Target, a Tox-REase-2 domain-containing protein from Streptomyces: MYQMRVAGYPERQVPLPAAATGKSGKRLMVDGMRRVDGYAIEAKHVRDPGKCATYRSIDRVNKTLGTPPKLDKNGAVKFDPHRDGMYRGDASELARYRAALADPRNDEIRGFEIITNDKPAAPYWQSMMAMSEVNGNARYVP

Starting design, a 64-residue minibinder: SGKEIYEGLLAVYKRKEKRYLEKKASGASKALVKKMKDFLNFFEPFINYSKLLGELEEAYERRQ

Co-folded model of the target and the binder:
């Protein structure tokens, strides 16, 4: 299993502040913990990398966001699965990472490392982390 | 809303842009300067799109 190979062991839950979730007691599952530098590890596994379109890439973000949004018959903006689903969902996940890092109960966690087997996605995740102000990095591991 | 997303992203962008310009002016390594510029370039499509989204949302509300 890719997650076990790259994230280490064990998985753990960390608390999230109520301000980030709107509810007290919420937790974030992280895939692993690297004790040498205090980084929580998140594995982003893609099935069959290179065989399907990689929407999590710098080039694909530019193409998707460079295309004008479509409007429905009433003039409302239509949902786009990548812009409104994938990219916004990734930003929301990263906001939870940032909130976890800011929580004093998690002071042993100094940052996040996102590890992916999809080579074009590593720069995507690294850039998304920078944009979301999440301390850490992203890297490619086949 | 798109407007709220735009304003938040623009604030982060301006902070990082200021840092980038300071590092460039102080003669930081070409690799660091390029990395910082690449991050700024990644922000731009999100900023531009969220601004457009906010404008379209306001236009829709005016027609209601």
């Amino acid at each position: 299993m890719y997650q076990m190979r790259v994230a280490g062991y064990p998985e753990r839950q960390v608390p999230l502040p109520a301000a980030a979730t709107g509810k007290s007691g919420k937790r974030l599952m992280v895939d692993g913990m690297r004790r040498v530098d205090g980084y929580a590890i998140e594995a982003k596994h893609v099935r069959d990398p290179g065989k399907c379109a990689t929407y999590r890439s710098i080039d694909r973000v530019n193409k998707t966001l460079g295309t004008p949004p479509k409007l429905d018959k009433n003039g409302a903006v239509k949902f786009d699965p990548h812009r409104d689903g994938m990219y916004r969902g990734d930003a929301s996940e990263l906001a939870r990472y940032r909130a976890a890092l800011a929580d004093p109960r998690n002071d042993e966690i100094r940052g996040f490392e996102i590890i992916t087997n999809d080579k074009p996605a590593a720069p995507y995740w690294q850039s998304m982390m920078a944009m979301s102000e999440v301390n850490g990095n992203a890297r490619y591991v086949p | 809303s798109g407007k709220e997303i735009y304003e938040g992203l623009l604030a982060v962008y301006k902070r990082k842009e200021k840092r980038y310009l300071e590092k460039k002016a102080s003669g930081a390594s070409k690799a660091l300067v390029k990395k910082m510029k690449d991050f700024l370039n990644f922000f731009e499509p999100f900023i531009n799109y969220s601004k457009l989204l906010g404008e379209l949302e306001e236009a829709y509300e005016r027609r209601q």

The site on the target combines a largely nonpolar helical surface, including Val61, Leu65, Met128 and Met131, with a loop stretch from Pro69 to Val77. Two binder helices face it. Every mutation is in the binder, and each variant is compared with its parent, the best design so far. All structures and binding outcomes here are computed predictions, not measurements.

## Position 46

Q: Does Phe46→Tyr improve, impair or maintain binding?

A: It likely impairs binding severely. Phe46, on helix 2, nestles against target Val61, Leu65, Met128 and Met131. With tyrosine, the binder cannot be placed reliably, perhaps because burying a hydroxyl among nonpolar side chains is costly. Phe46 stays.

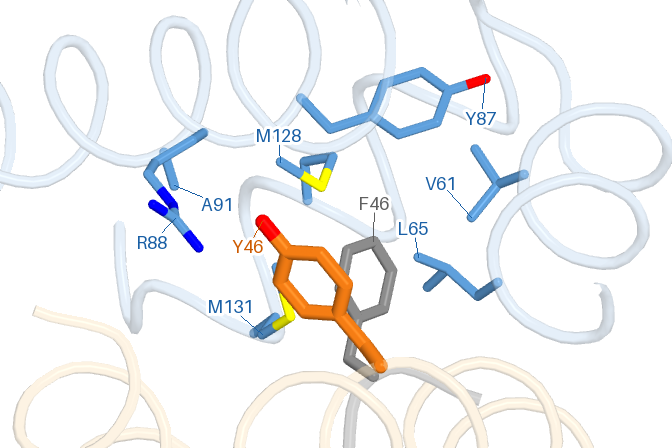
Phe46→Tyr, with the old side chain gray, the new one orange and target residues, including Val61, Leu65, Met128 and Met131, blue. In every panel, a dashed line is a polar contact in that particular model; only those that persist from model to model count as bonds in the text.

## Position 39

Q: Is the binder worse than its parent after Phe39→Ile?

A: No, it is predicted to bind better. On helix 2, phenylalanine touches target Gln126, Ser127 and Ala130, while isoleucine touches only Ala130. A compact side chain may fit more comfortably, though the contacts alone do not explain the gain. This becomes the parent.

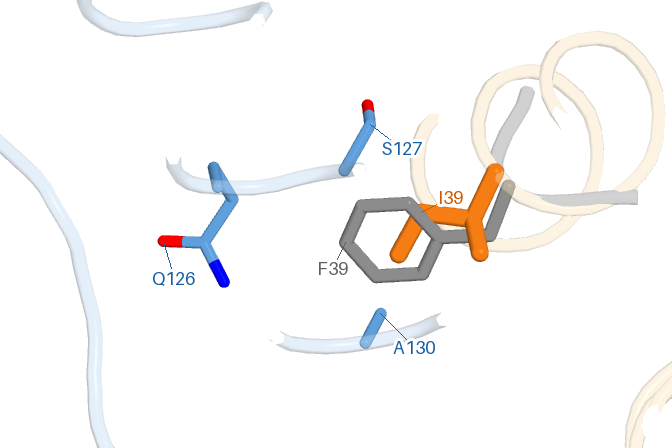
Phe39→Ile beside target Gln126, Ser127 and Ala130.

## Positions 46 and 53

Q: What does Phe46→Met with Leu53→Ala mean for predicted binding?

A: Decline, and a steep one. The parent's Phe46 fills the nonpolar patch and its Leu53 meets target Val77; the variant has no dependable modelled placement. Both mutations may remove useful packing, but their effects cannot be separated. Neither is kept.

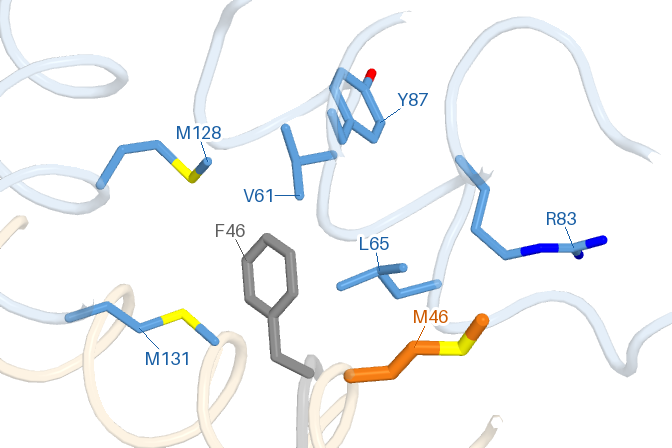
Phe46→Met among target Val61, Leu65, Met128 and Met131.

## Position 42

Q: My budget covers only variants that improve binding. Does Phe42→Ile qualify?

A: It doesn't; predicted binding goes down. From helix 2, Phe42 spans target Ile58, Val61, Tyr124, Ser127, Met128 and Met131. Isoleucine retains only Ile58 and Ser127, and binder Ile39 loses target Ala130. The ring's reach appears to matter, and Phe42 stays.

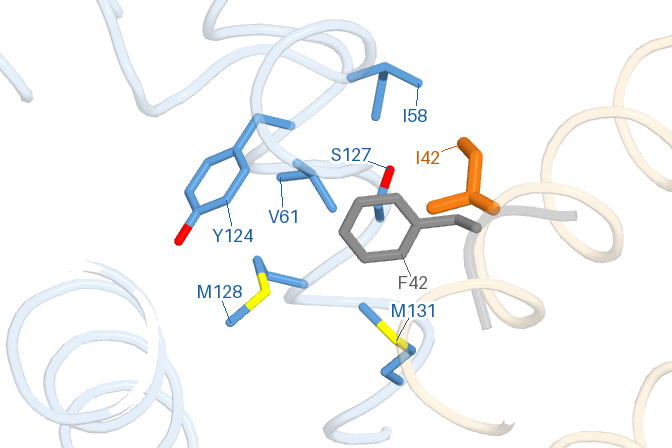
Phe42→Ile with target Ile58, Val61, Tyr124, Ser127, Met128 and Met131.

## Position 56

Q: Is it correct that Leu56→Arg outperforms the parent?

A: No; predicted performance is on par. Leu56, on helix 2, rests against target Pro69 and Val77. Arginine trades Val77 for target Leu71 and hydrogen-bonds to the Pro69 backbone, while binder Tyr49 loses its hydrogen bond to target Arg83. These changes may cancel. Leu56 stays.

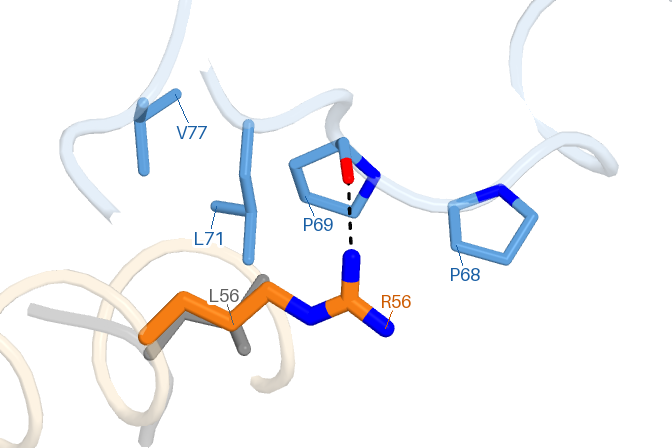
Leu56→Arg near target Pro69, Leu71 and Val77.

## Position 43

Q: Should Phe43→Met improve, impair or maintain binding?

A: It likely improves binding. Both side chains reach target Met131 from helix 2. With methionine, binder Lys16 gains a hydrogen bond to the target's Ala130 backbone, and binder Ile39 reaches target Ser127. A flexible side chain may let these neighbors settle closer. Met43 is carried forward.

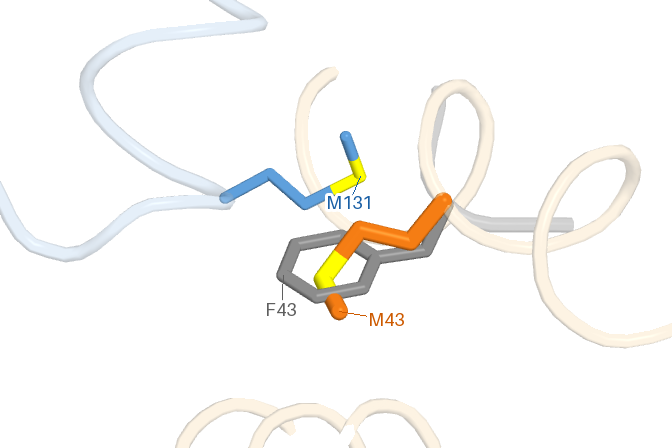
Phe43→Met beside target Met131.

## Position 53

Q: Does Leu53→Trp make a worse binder than the parent?

A: No, it is expected to bind about the same. Leucine, on helix 2, touches only target Val77; tryptophan adds target Pro69, Phe79, Asp84 and Arg88. The contacts do not explain why this broader footprint brings no benefit. Leu53 stays.

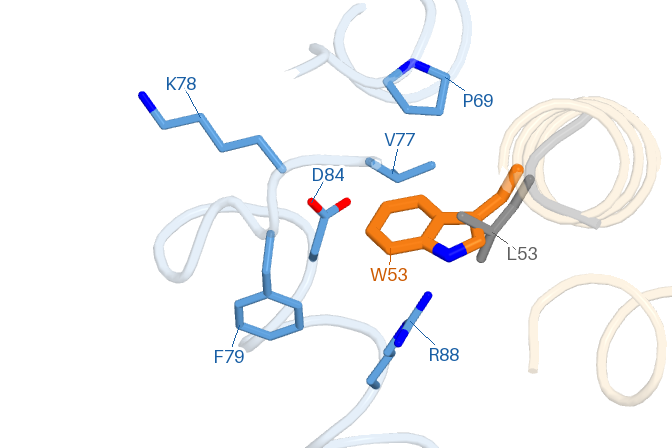
Leu53→Trp with target Pro69, Val77, Phe79, Asp84 and Arg88.

## Positions 5 and 49

Q: Which word describes the predicted effect of Ile5→Glu with Tyr49→Ala?

A: Improvement. On helix 1, Ile5 has no lasting target contact, whereas negatively charged glutamate forms a salt bridge with target Arg88. On helix 2, alanine gives up tyrosine's contacts with target Pro69 and Arg83, including a hydrogen bond, and touches target Leu65. This variant alone cannot apportion credit. Both mutations are carried forward.

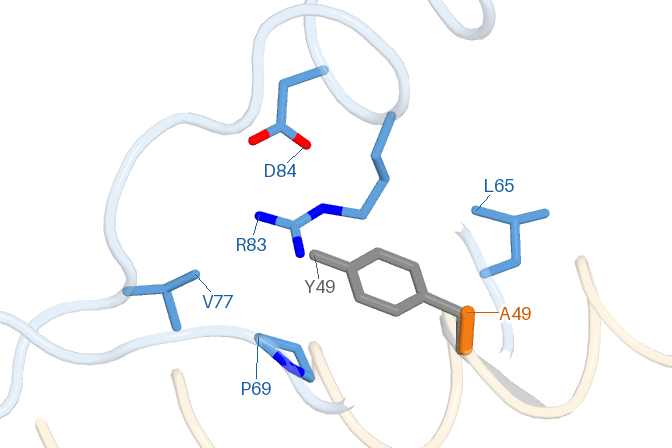
Tyr49→Ala near target Leu65, Pro69 and Arg83.

## Position 49

Q: If I fund only stronger binders, does Ala49→Tyr qualify?

A: It doesn't; predicted binding is flat. Tyrosine keeps alanine's contact with target Leu65 and regains target Pro69 and Arg83. Since restoring it changes little, the preceding gain probably comes from position 5. Ala49 stays.

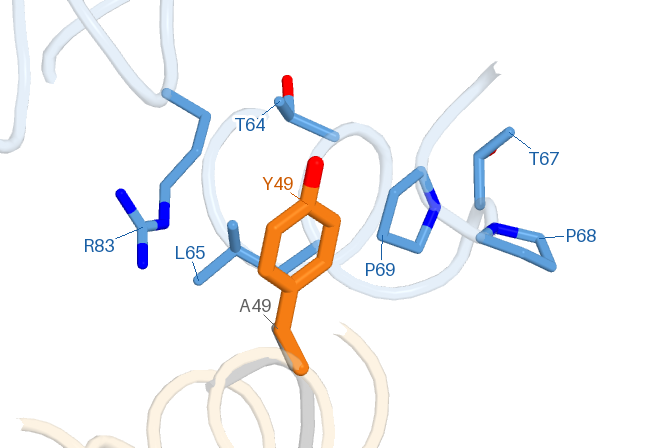
Ala49→Tyr beside target Leu65, Pro69 and Arg83.

## Position 43 again

Q: Is it fair to say Met43→Ile outperforms the parent?

A: No; the two are modelled as on par. Isoleucine meets target Met131 just as methionine does, suggesting that either medium-sized nonpolar side chain suits this spot. Met43 stays.

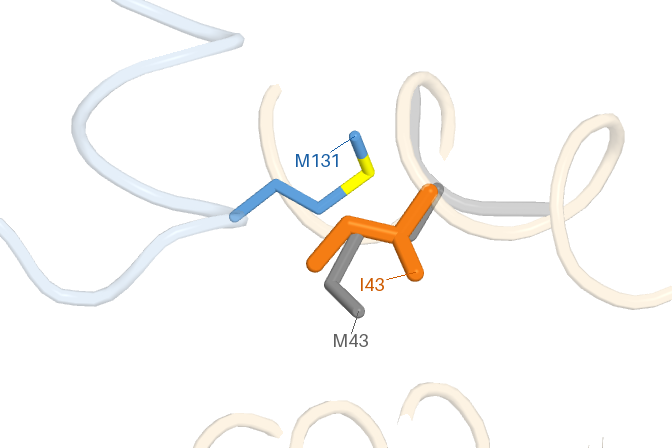
Met43→Ile beside target Met131.

## Position 46 again

Q: Will Phe46→Trp improve, impair or maintain binding?

A: It likely maintains binding. Tryptophan preserves the contacts with target Val61, Leu65, Met128 and Met131 and adds Tyr87. Room for a larger ring suggests that tyrosine's problem is its hydroxyl, although the parents differ. Phe46 stays.

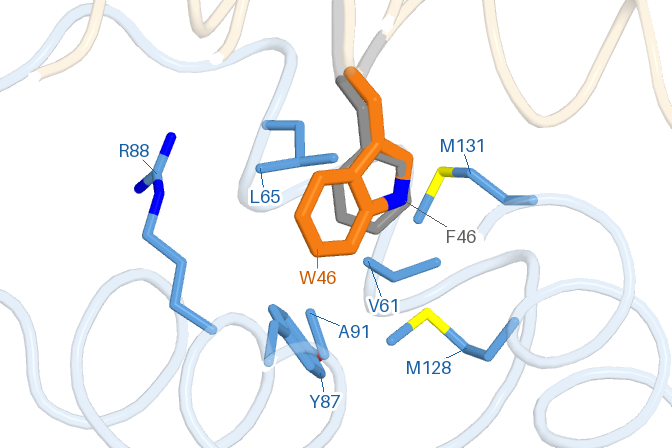
Phe46→Trp among target Val61, Leu65, Tyr87, Met128 and Met131.

## Position 56 again

Q: Is binding worse than the parent's after Leu56→Tyr?

A: No, predicted binding is about the same. Tyrosine keeps target Pro69 and Val77 and adds Leu71. This loop seems to accept quite different side chains. Leu56 stays.

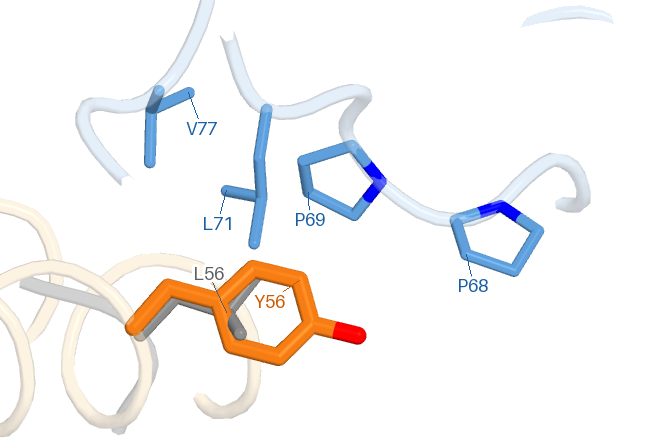
Leu56→Tyr near target Pro69, Leu71 and Val77.

## Positions 19 and 41

Q: What is the predicted binding effect of Arg19→Lys with Asn41→Lys?

A: None. Neither position 19 on helix 1 nor position 41 on helix 2 consistently touches the target, before or after, which probably explains the result. The parent is unchanged.

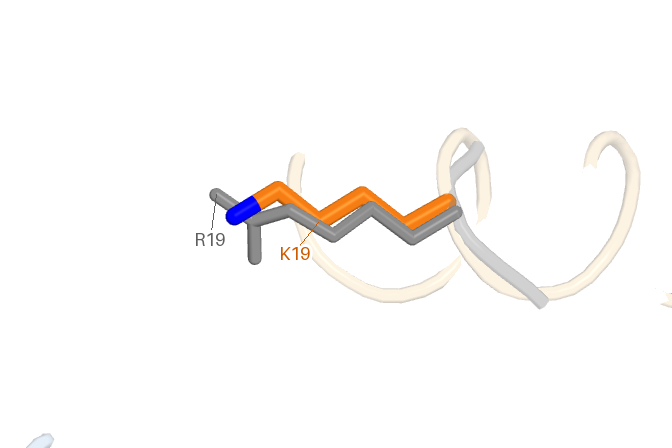
Arg19→Lys, with no target residue near enough to draw.

## Positions 35 and 41

Q: I can afford only variants that bind better. Does Lys35→Glu with Asn41→Lys qualify?

A: It doesn't; computed binding is level. These helix 2 positions lack stable target contacts in both designs, so the altered charges presumably have no close partner. Neither mutation is kept.

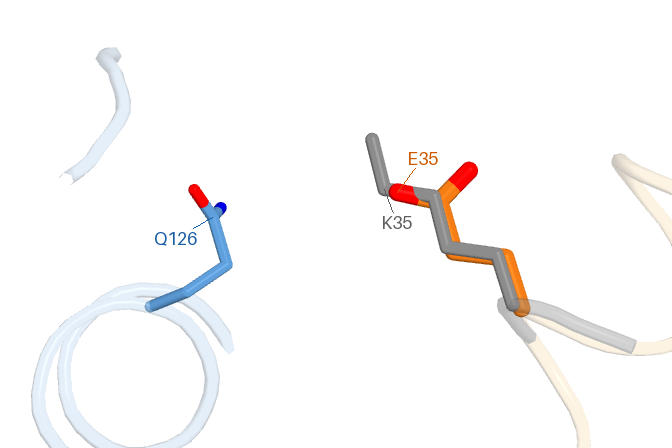
Lys35→Glu near target Gln126.

## Position 5

Q: Is it accurate that Glu5→Gly outperforms the parent?

A: No; expected binding is comparable. The salt bridge to target Arg88 disappears, while binder Arg63 gains a hydrogen bond to the target's Gly75 backbone. That bond may compensate, or the earlier gain may owe more to removing isoleucine than to adding charge. Glu5 stays.

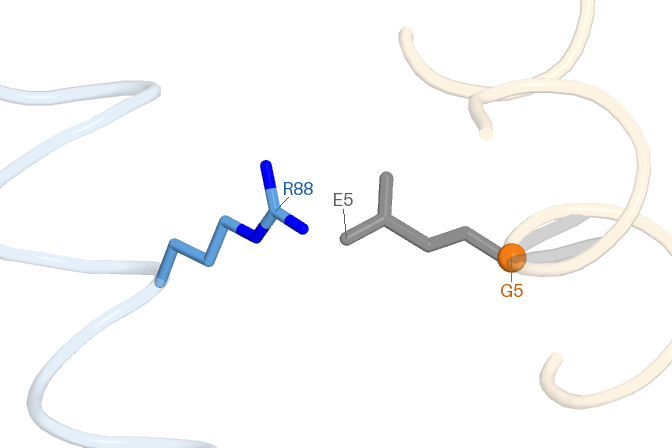
Glu5→Gly beside target Arg88.

## Position 60

Q: Would Tyr60→His improve, impair or maintain binding?

A: It likely maintains binding. Near the end of helix 2, both rings lie against target Asn74, Gly75 and Ala76. Histidine adds a hydrogen bond to the Asn74 backbone, which may merely replace one with water. Tyr60 stays.

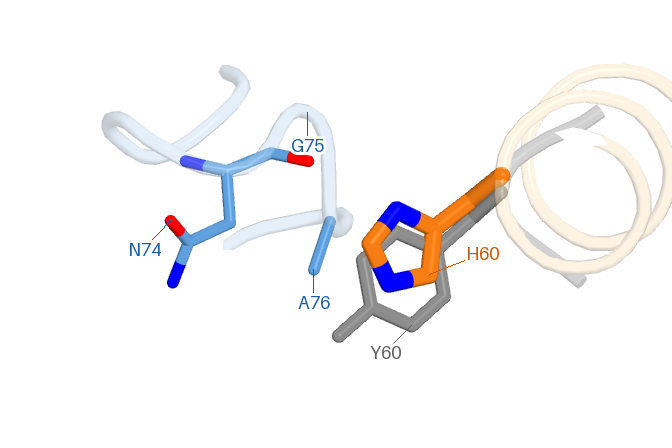
Tyr60→His with target Asn74, Gly75 and Ala76.

## Position 63

Q: Does Arg63→Tyr leave the binder worse than its parent?

A: No, it is predicted to bind similarly. At the tip of helix 2, arginine only grazes target Asn74 and Gly75, and tyrosine makes no lasting contact, so little seems to be at stake. Arg63 stays.

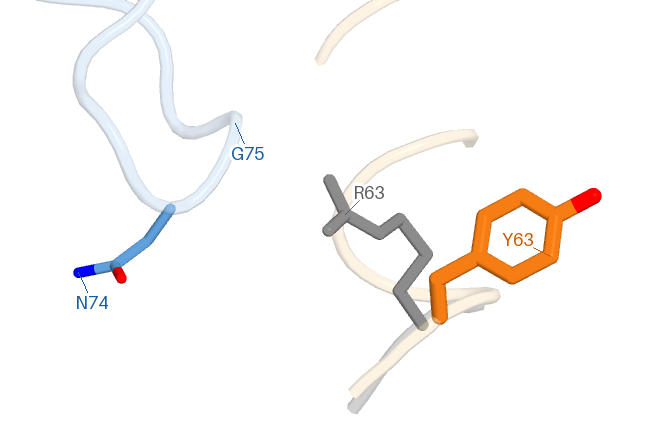
Arg63→Tyr near target Asn74 and Gly75.

## What this target wants

The best design carries Ile5→Glu, Phe39→Ile, Phe43→Met and Tyr49→Ala, and is predicted to bind far better than the start.

Its sequence: SGKEEYEGLLAVYKRKEKRYLEKKASGASKALVKKMKDILNFMEPFINASKLLGELEEAYERRQ

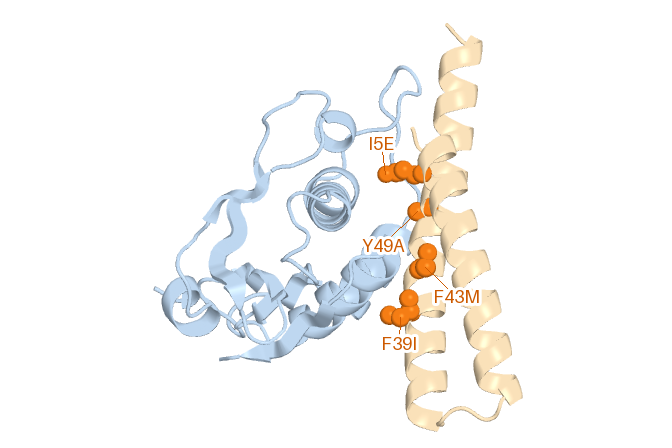
The final complex, with the target pale blue, the binder pale orange and side chains that differ from the start as orange spheres.

The predictions favor two aromatic anchors on the target's nonpolar patch around Val61, Met128 and Met131: phenylalanine at binder position 42, and phenylalanine or tryptophan at 46. Beside them, they favor nonpolar side chains smaller than phenylalanine, namely isoleucine at 39 and methionine or isoleucine at 43.

The periphery looks more permissive. Glutamate or glycine serves at binder position 5, both apparently better than isoleucine, and alanine or tyrosine serves at 49. Binder Leu53, Leu56 and Tyr60 cover the target loop, where extra contacts bring no predicted gain.

The predictions argue against shrinking binder position 42 to isoleucine, placing tyrosine at 46, or combining methionine at 46 with alanine at 53.